# A minibinder on the methionine-bearing helix of Gp47

A methionine on one helix of Gp47 lay in the middle of the site, with aromatic side chains from the starting minibinder gathered around it. The structures and binding effects described here are plausible, but all were computed and none measured.

Gp47 target: MITLTELPALVADRYARAALKAIDADPDSGIAGLAFQHYAEVAKLPDAHAYLLPFVRGTVAGSEFNLESHLKGWRNIDRLEQAALMLHVAFLTDREPLDIPVAMQGAALMAGGSDLRVTFCSPAIAAVLNSRHADYVQLETVLSTEDVYNLTECINVEAAREYAARKRDK

Starting binder: MEVEVEKTEDSTKYIFRFGNGSSMTLTISSKKMDVKFSDDDDDDDDDDEFAEFFLSYIDRTFFRNFSFF

Structure prediction before any mutation:
Amino acid sequence: MITLTELPALVADRYARAALKAIDADPDSGIAGLAFQHYAEVAKLPDAHAYLLPFVRGTVAGSEFNLESHLKGWRNIDRLEQAALMLHVAFLTDREPLDIPVAMQGAALMAGGSDLRVTFCSPAIAAVLNSRHADYVQLETVLSTEDVYNLTECINVEAAREYAARKRDK
Amino acid sequence: MEVEVEKTEDSTKYIFRFGNGSSMTLTISSKKMDVKFSDDDDDDDDDDEFAEFFLSYIDRTFFRNFSFF
Repeated sequence: MITLTELPALVADRYARAALKAIDADPDSGIAGLAFQHYAEVAKLPDAHAYLLPFVRGTVAGSEFNLESHLKGWRNIDRLEQAALMLHVAFLTDREPLDIPVAMQGAALMAGGSDLRVTFCSPAIAAVLNSRHADYVQLETVLSTEDVYNLTECINVEAAREYAARKRDK
Repeated sequence: MEVEVEKTEDSTKYIFRFGNGSSMTLTISSKKMDVKFSDDDDDDDDDDEFAEFFLSYIDRTFFRNFSFF
């Protein structure tokens, strides 16, 4: 039995960005873009394992997982890569989307949508860093992609409350 | 291929039984997944049965999170 562990959000984002770049897709779409839109393209690359195997992190009986010792065939490598991607996006299967009023969707985009983008991470992670809800070390070592989604939801709710307050004052 | 799904408050378990008699069990919980392959499994699997499930899982998750209806 292999126990897979979800990568920290910033680490998963880096691997997803590398995979997306390998197929000339937008790296800013992050792990969601990799999983939902681009997996099939990445999986067809001659070196697909270089981009997908990094998501496979885990243990066997408390010891670090080793491909040569713990797998009996290459077919199971593909299954593990797919299972690892499932692990990283599984929280989305039960997540309800944030209900943002249409008038605010443009404001939320403008509040986070500068023409200037950070070069090392996706906009969702940059928003968490800029808002100080988490720091770089937390995102690189302990916080998950789901934690980033939760913190971004908090950011968006705060922006919605500010928009509503300004509208009432006018 | 047959797939059995067992949900609890804390986890989701998928039991896959492939056409060649092999099996795989996935148990997804907070930030981890337990993966178990059948003991007699080798390179004798003949197709992408799990890959088809995975692609359907991705499509269903995408529509659920990005539906505007």

That methionine was Met86. The binder's helix covered it and reached the target's Phe36 and Leu92, while its fourth strand paired with the target's N-terminal strand. Each mutant carried two swaps and was compared with the template, the best design up to that point.

## The binder's helix and the loop before its fourth strand

Per the model, threonine in place of Asp43 with tyrosine in place of Asn65 probably left recognition of Gp47 intact. Thr43 made a backbone hydrogen bond to the target's Arg75. Tyr65 still lay against the target's Leu92 but lacked the asparagine's hydrogen bond to its backbone, perhaps an even trade. Neither swap was kept.

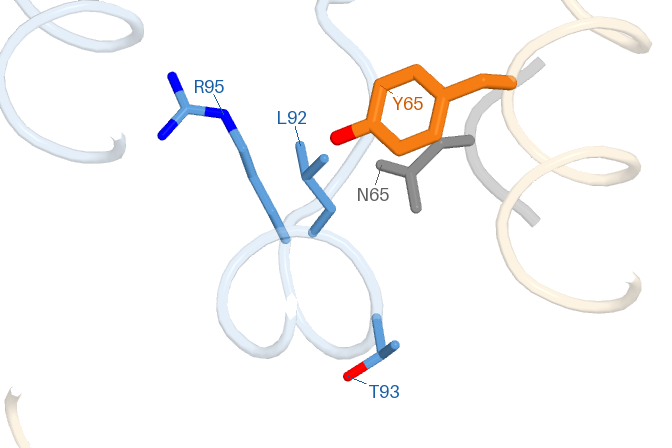
Tyrosine (orange) in place of Asn65 (gray), with the target's Leu92, Thr93 and Arg95 in blue. In every panel, a dashed line is a polar contact in that particular model; only those that persist from model to model count as bonds in the text.

In predicted binding, histidine in place of Phe53 with glutamine in place of Asn65 was a large step backward. His53 gave up the phenylalanine's contact with the target's Met86, and Gln65 left Leu92, only grazing Thr93. Either loss could have been responsible.

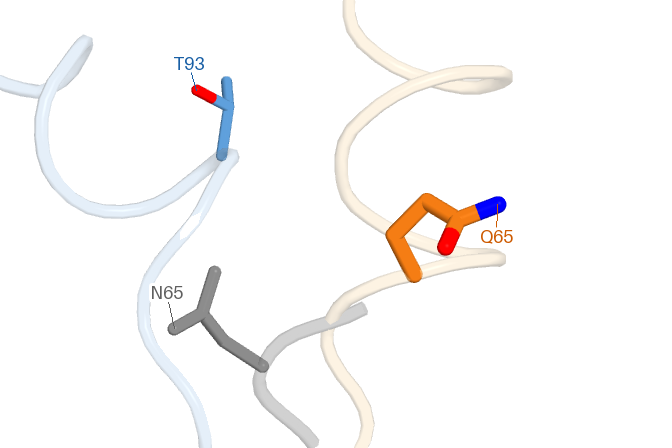
Glutamine in place of Asn65, overlaid near the target's Thr93.

Swapping in histidines for Lys31 and Asp39 gave an equally good predicted binder, so the template stood. His31 kept the backbone pairing with the target's Glu6 and added a hydrogen bond to it, but lacked the lysine's salt bridge to Asp147. His39 made a backbone hydrogen bond to the target's Asn76, while the binder's Lys7 lost its salt bridge to Asp94. Gains and losses apparently balanced.

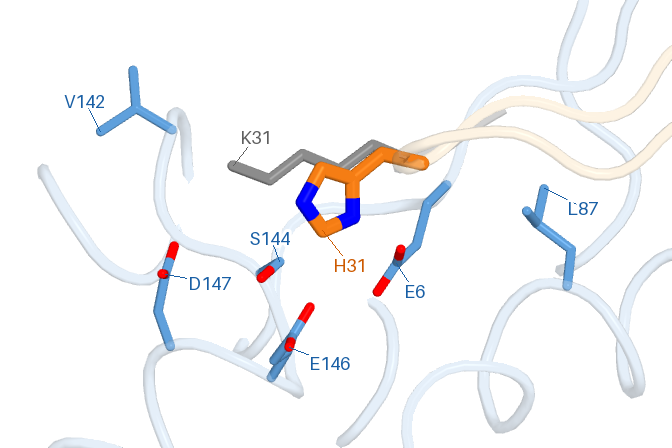
Histidine in place of Lys31, with target residues including Glu6, Ser144 and Asp147.

## Along the helix face

Per the model, asparagine in place of Ala51 with methionine in place of Ile58 probably enhanced recognition. The alanine had scarcely reached the target's Gln82, whereas Asn51 hydrogen-bonded to it. Met58 kept the isoleucine's contacts with the target's Ala35 and Phe36 and extended to Leu85, Met86 and Val89, as a longer, flexible chain can on a greasy surface. The credit could not be divided, and this mutant became the template.

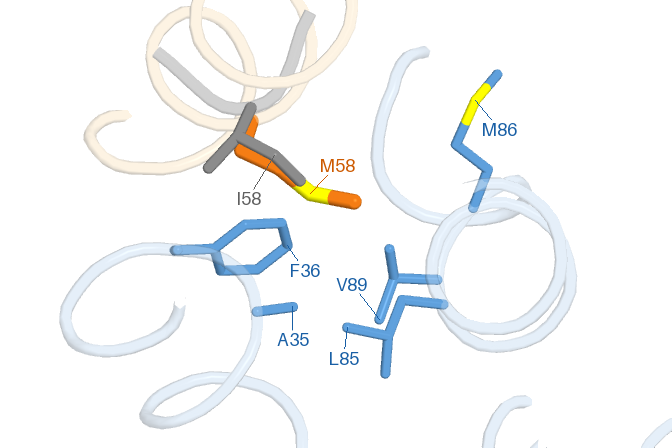
Methionine in place of Ile58, with the target's Ala35, Phe36, Leu85, Met86 and Val89.

For modelled binding, glutamate in place of Leu55 with threonine in place of Arg64 was neither gain nor loss. Leu55 had only brushed the target's Tyr39 in this template, so Glu55 forfeited little by making no lasting contact. Thr64 exchanged a salt bridge with the target's Glu96 for packing against Tyr149. The template was unchanged.

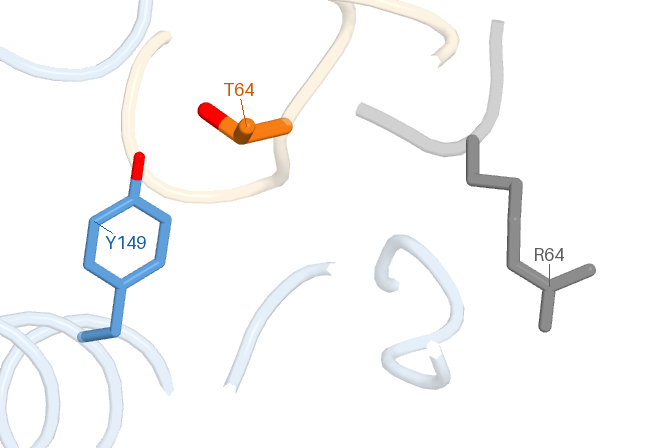
Threonine in place of Arg64, overlaid near the target's Tyr149.

## The C-terminal tail and the surrounding surface

Swapping in lysine for Tyr14 and leucine for Phe68 left a much weaker predicted binder. Tyr14 had just grazed the target's Met86, and Lys14 made no stable contact; Leu68 gained one with Pro97. Meanwhile the binder's Phe53 came off Met86 and its Met58 off Leu85, suggesting an indirect disturbance of the hydrophobic centre.

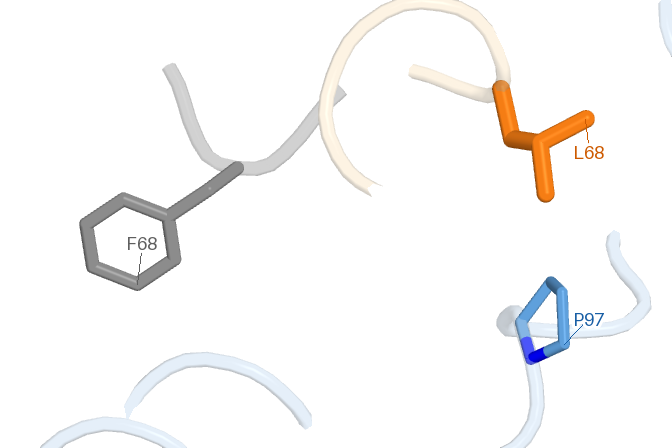
Leucine in place of Phe68, overlaid near the target's Pro97.

Per the model, aspartate in place of Phe54 with tyrosine in place of Phe69 probably impaired recognition severely. Phe54 had nestled among the target's Tyr39, Gln82, Leu85 and Met86. Asp54 held none of them, and the binder shifted. A short carboxylate is a poor substitute for a ring in such surroundings, and Tyr69's new contacts with the target's Ala124 and Tyr149 evidently did not compensate.

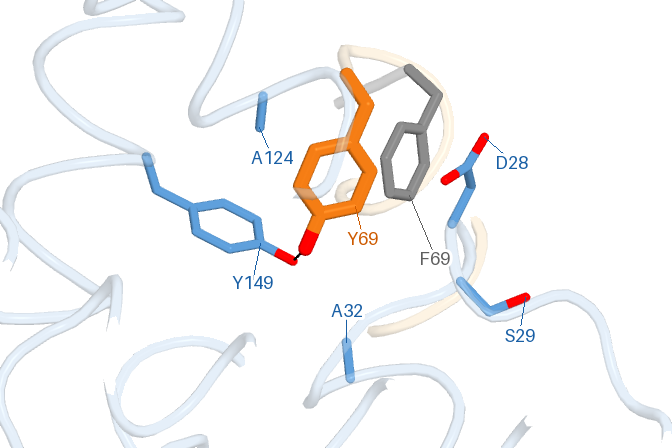
Tyrosine in place of Phe69, with target residues including Ala124 and Tyr149.

In expected binding, asparagine in place of Ser38 with lysine in place of Arg64 was level with the template and was not adopted. Neither residue at position 38 engaged Gp47. Lys64 traded the salt bridge with the target's Glu96 for packing on Thr93 and Asp94 and a hydrogen bond to Thr93's backbone. That bridge again seemed dispensable.

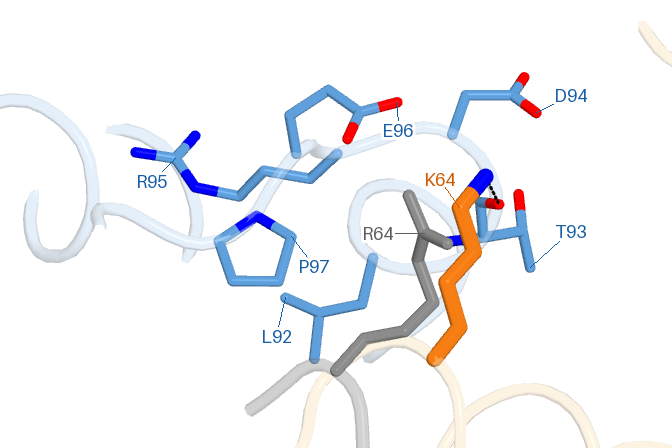
Lysine in place of Arg64, beside the target's Leu92 through Pro97.

## The paired strand and the middle of the helix

Swapping in histidines for Asp34 and Phe54 made a far weaker binder in the prediction. His34 preserved the aspartate's contacts with the target's Met1 and Thr3. His54 lost all of the phenylalanine's packing, and the binder moved, pulling its Tyr57 off Met86. Position 54 was the likelier cause: a smaller, polar ring apparently would not do.

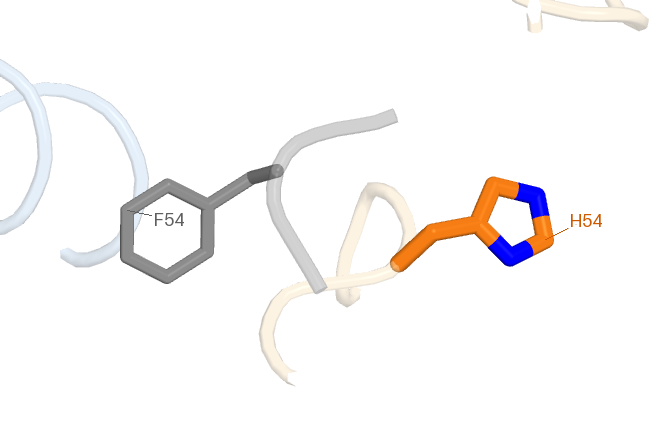
Histidine in place of Phe54, overlaid, with no target residue near enough to draw.

Per the model, valine in place of Phe37 with asparagine in place of Phe54 probably damaged recognition badly. No reliable binding arrangement emerged, so the new contacts could not be read. The swaps removed both the ring against the target's Asn76 and Arg79 and the one beside Met86, and their costs could not be separated.

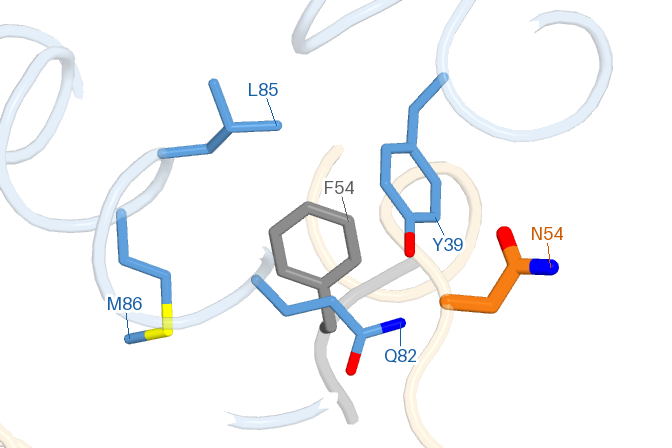
Asparagine in place of Phe54, laid onto the template's pose near the target's Tyr39, Gln82, Leu85 and Met86.

In predicted binding, threonine in place of Val35 with methionine in place of Phe54 was a major setback. Thr35 kept the strand pairing and added a hydrogen bond to the backbone of the target's Ile2, but placed a hydroxyl by Leu4 and Leu80. Met54 retained the target's Gln82 and Met86 while losing Tyr39 and Leu85. Poorer hydrophobic fit at either position could have explained it.

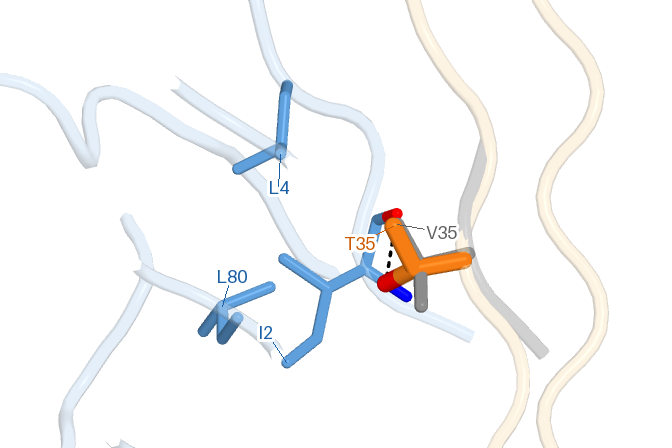
Threonine in place of Val35, with the target's Ile2, Leu4 and Leu80.

## The loops, the helix ends and the rim

Swapping in lysine for Tyr14 and histidine for Ser67 gave a weaker predicted binder. Only glancing contacts were lost, with the target's Met86 and Pro97 respectively, which hardly explained the drop. Lys14 had now appeared in two weakened mutants, so the tyrosine may have supported the binder's own fold.

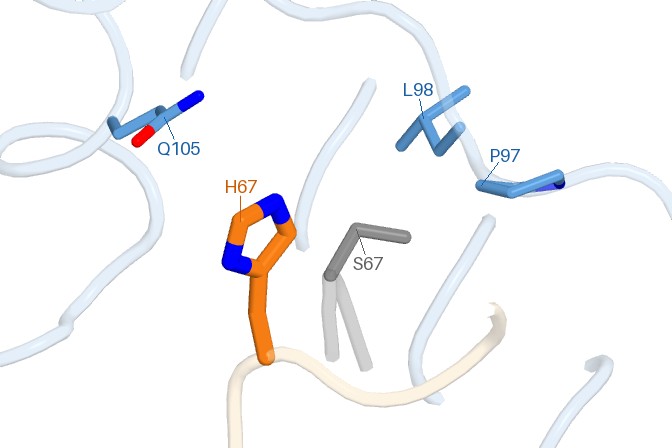
Histidine in place of Ser67, near the target's Pro97, Leu98 and Gln105.

Per the model, glycine in place of Lys31 with glutamate in place of Asp48 probably impaired recognition. Position 48 held no contact before or after. Gly31 kept the backbone pairing with the target's Glu6 but lost the lysine's links to Val142, Ser144 and Asp147. Unlike histidine, glycine offered nothing in return, and it may have loosened the loop.

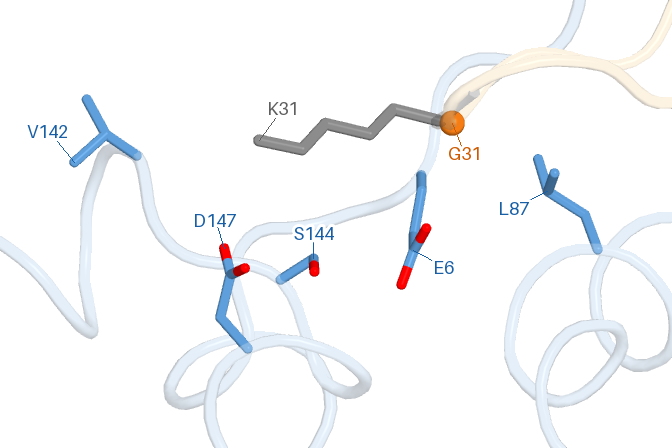
Glycine in place of Lys31, with target residues including Glu6, Val142, Ser144 and Asp147.

For modelled binding, glutamate in place of Asp47 with tyrosine in place of Asn65 was an improvement, and both were carried forward. Asn65 had touched only the target's Leu92; Tyr65 also spread across Arg95, Glu96, Pro97 and Tyr149. Glu47 merely grazed the target's Arg75, but the binder's Asp46 and Asp48 now engaged it. Tyr65 had brought no gain in the first mutant, so any benefit seemed to depend on the accompanying swaps.

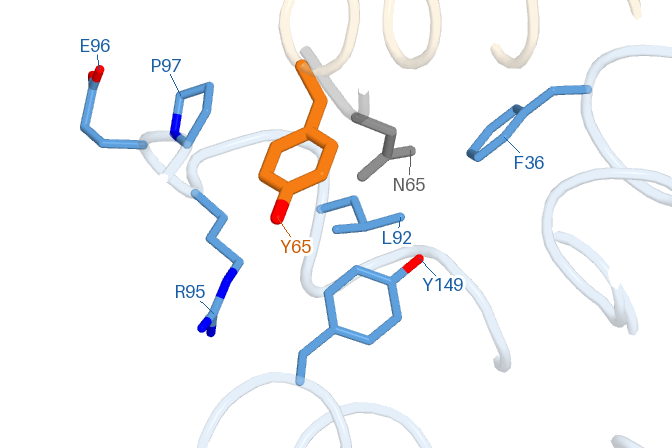
Tyrosine in place of Asn65, with target residues including Leu92, Arg95, Glu96, Pro97 and Tyr149.

Swapping in glutamate for Asp44 and aspartate for Phe50 left the binder much weaker by prediction. Glu44 lost only a faint contact with the target's Arg75. Asp50 abandoned the phenylalanine's packing on the target's Arg79 and Gln82, and the binder shifted, breaking its Asn51 hydrogen bond. Despite its charge, Arg79 seemed better served here by a ring than by an acid.

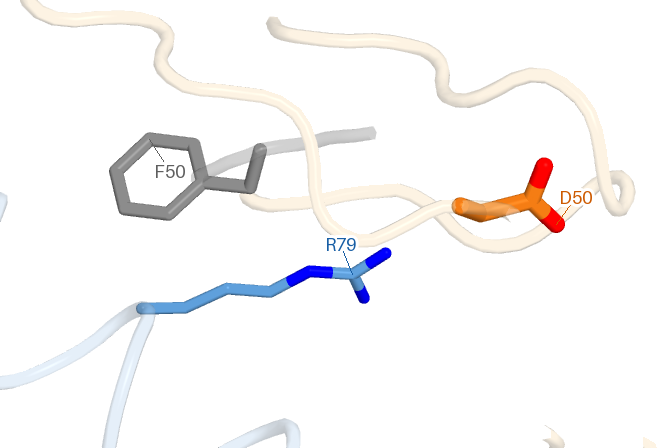
Aspartate in place of Phe50, overlaid near the target's Arg79.

Per the model, threonine in place of Asp43 with leucine in place of Phe68 probably left recognition intact, and the template stayed. Position 43 made no stable contact either way, and Leu68 let go of the target's Pro97 at no evident cost. This pointed further toward Lys14 in the earlier Leu68 mutant, although the templates differed.

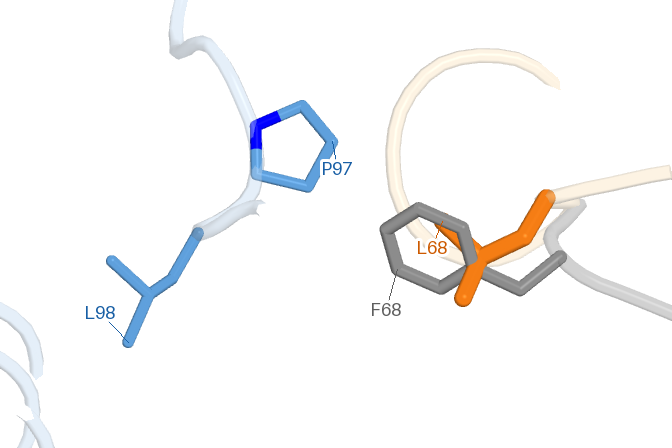
Leucine in place of Phe68, near the target's Pro97 and Leu98.

## What Gp47 asks of a binder

The best design carried Glu47, Asn51, Met58 and Tyr65. It was predicted to bind better than the start, with a confidently modelled interface.

Final binder: MEVEVEKTEDSTKYIFRFGNGSSMTLTISSKKMDVKFSDDDDDDDDEDEFNEFFLSYMDRTFFRYFSFF

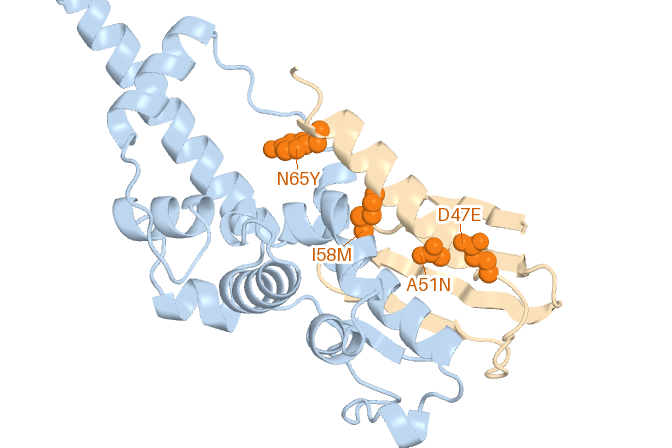
The final complex, with Gp47 pale blue, the binder pale orange and the changed side chains as orange spheres.

The predictions favored a hydrophobic helix face over the target's Met86, built from the binder's Phe53, Phe54, Tyr57 and the long Met58. They also favored Phe50 against the target's Arg79 and a hydrogen-bonding Asn51 beside Gln82. The best design kept the binder's Met33 and Val35 paired with the target's strand and Phe37 beside Arg79. At the rim, the model preferred lysine or histidine at binder position 31, a broad tyrosine at 65 in the right context, and an acidic loop near the target's Arg75.

Binder positions 38, 43, 55 and 64 appeared tolerant. Although no swap was tested alone, the predictions argued against replacing Phe54, putting polar residues at 50 or 53, and using glycine at 31 or lysine at 14.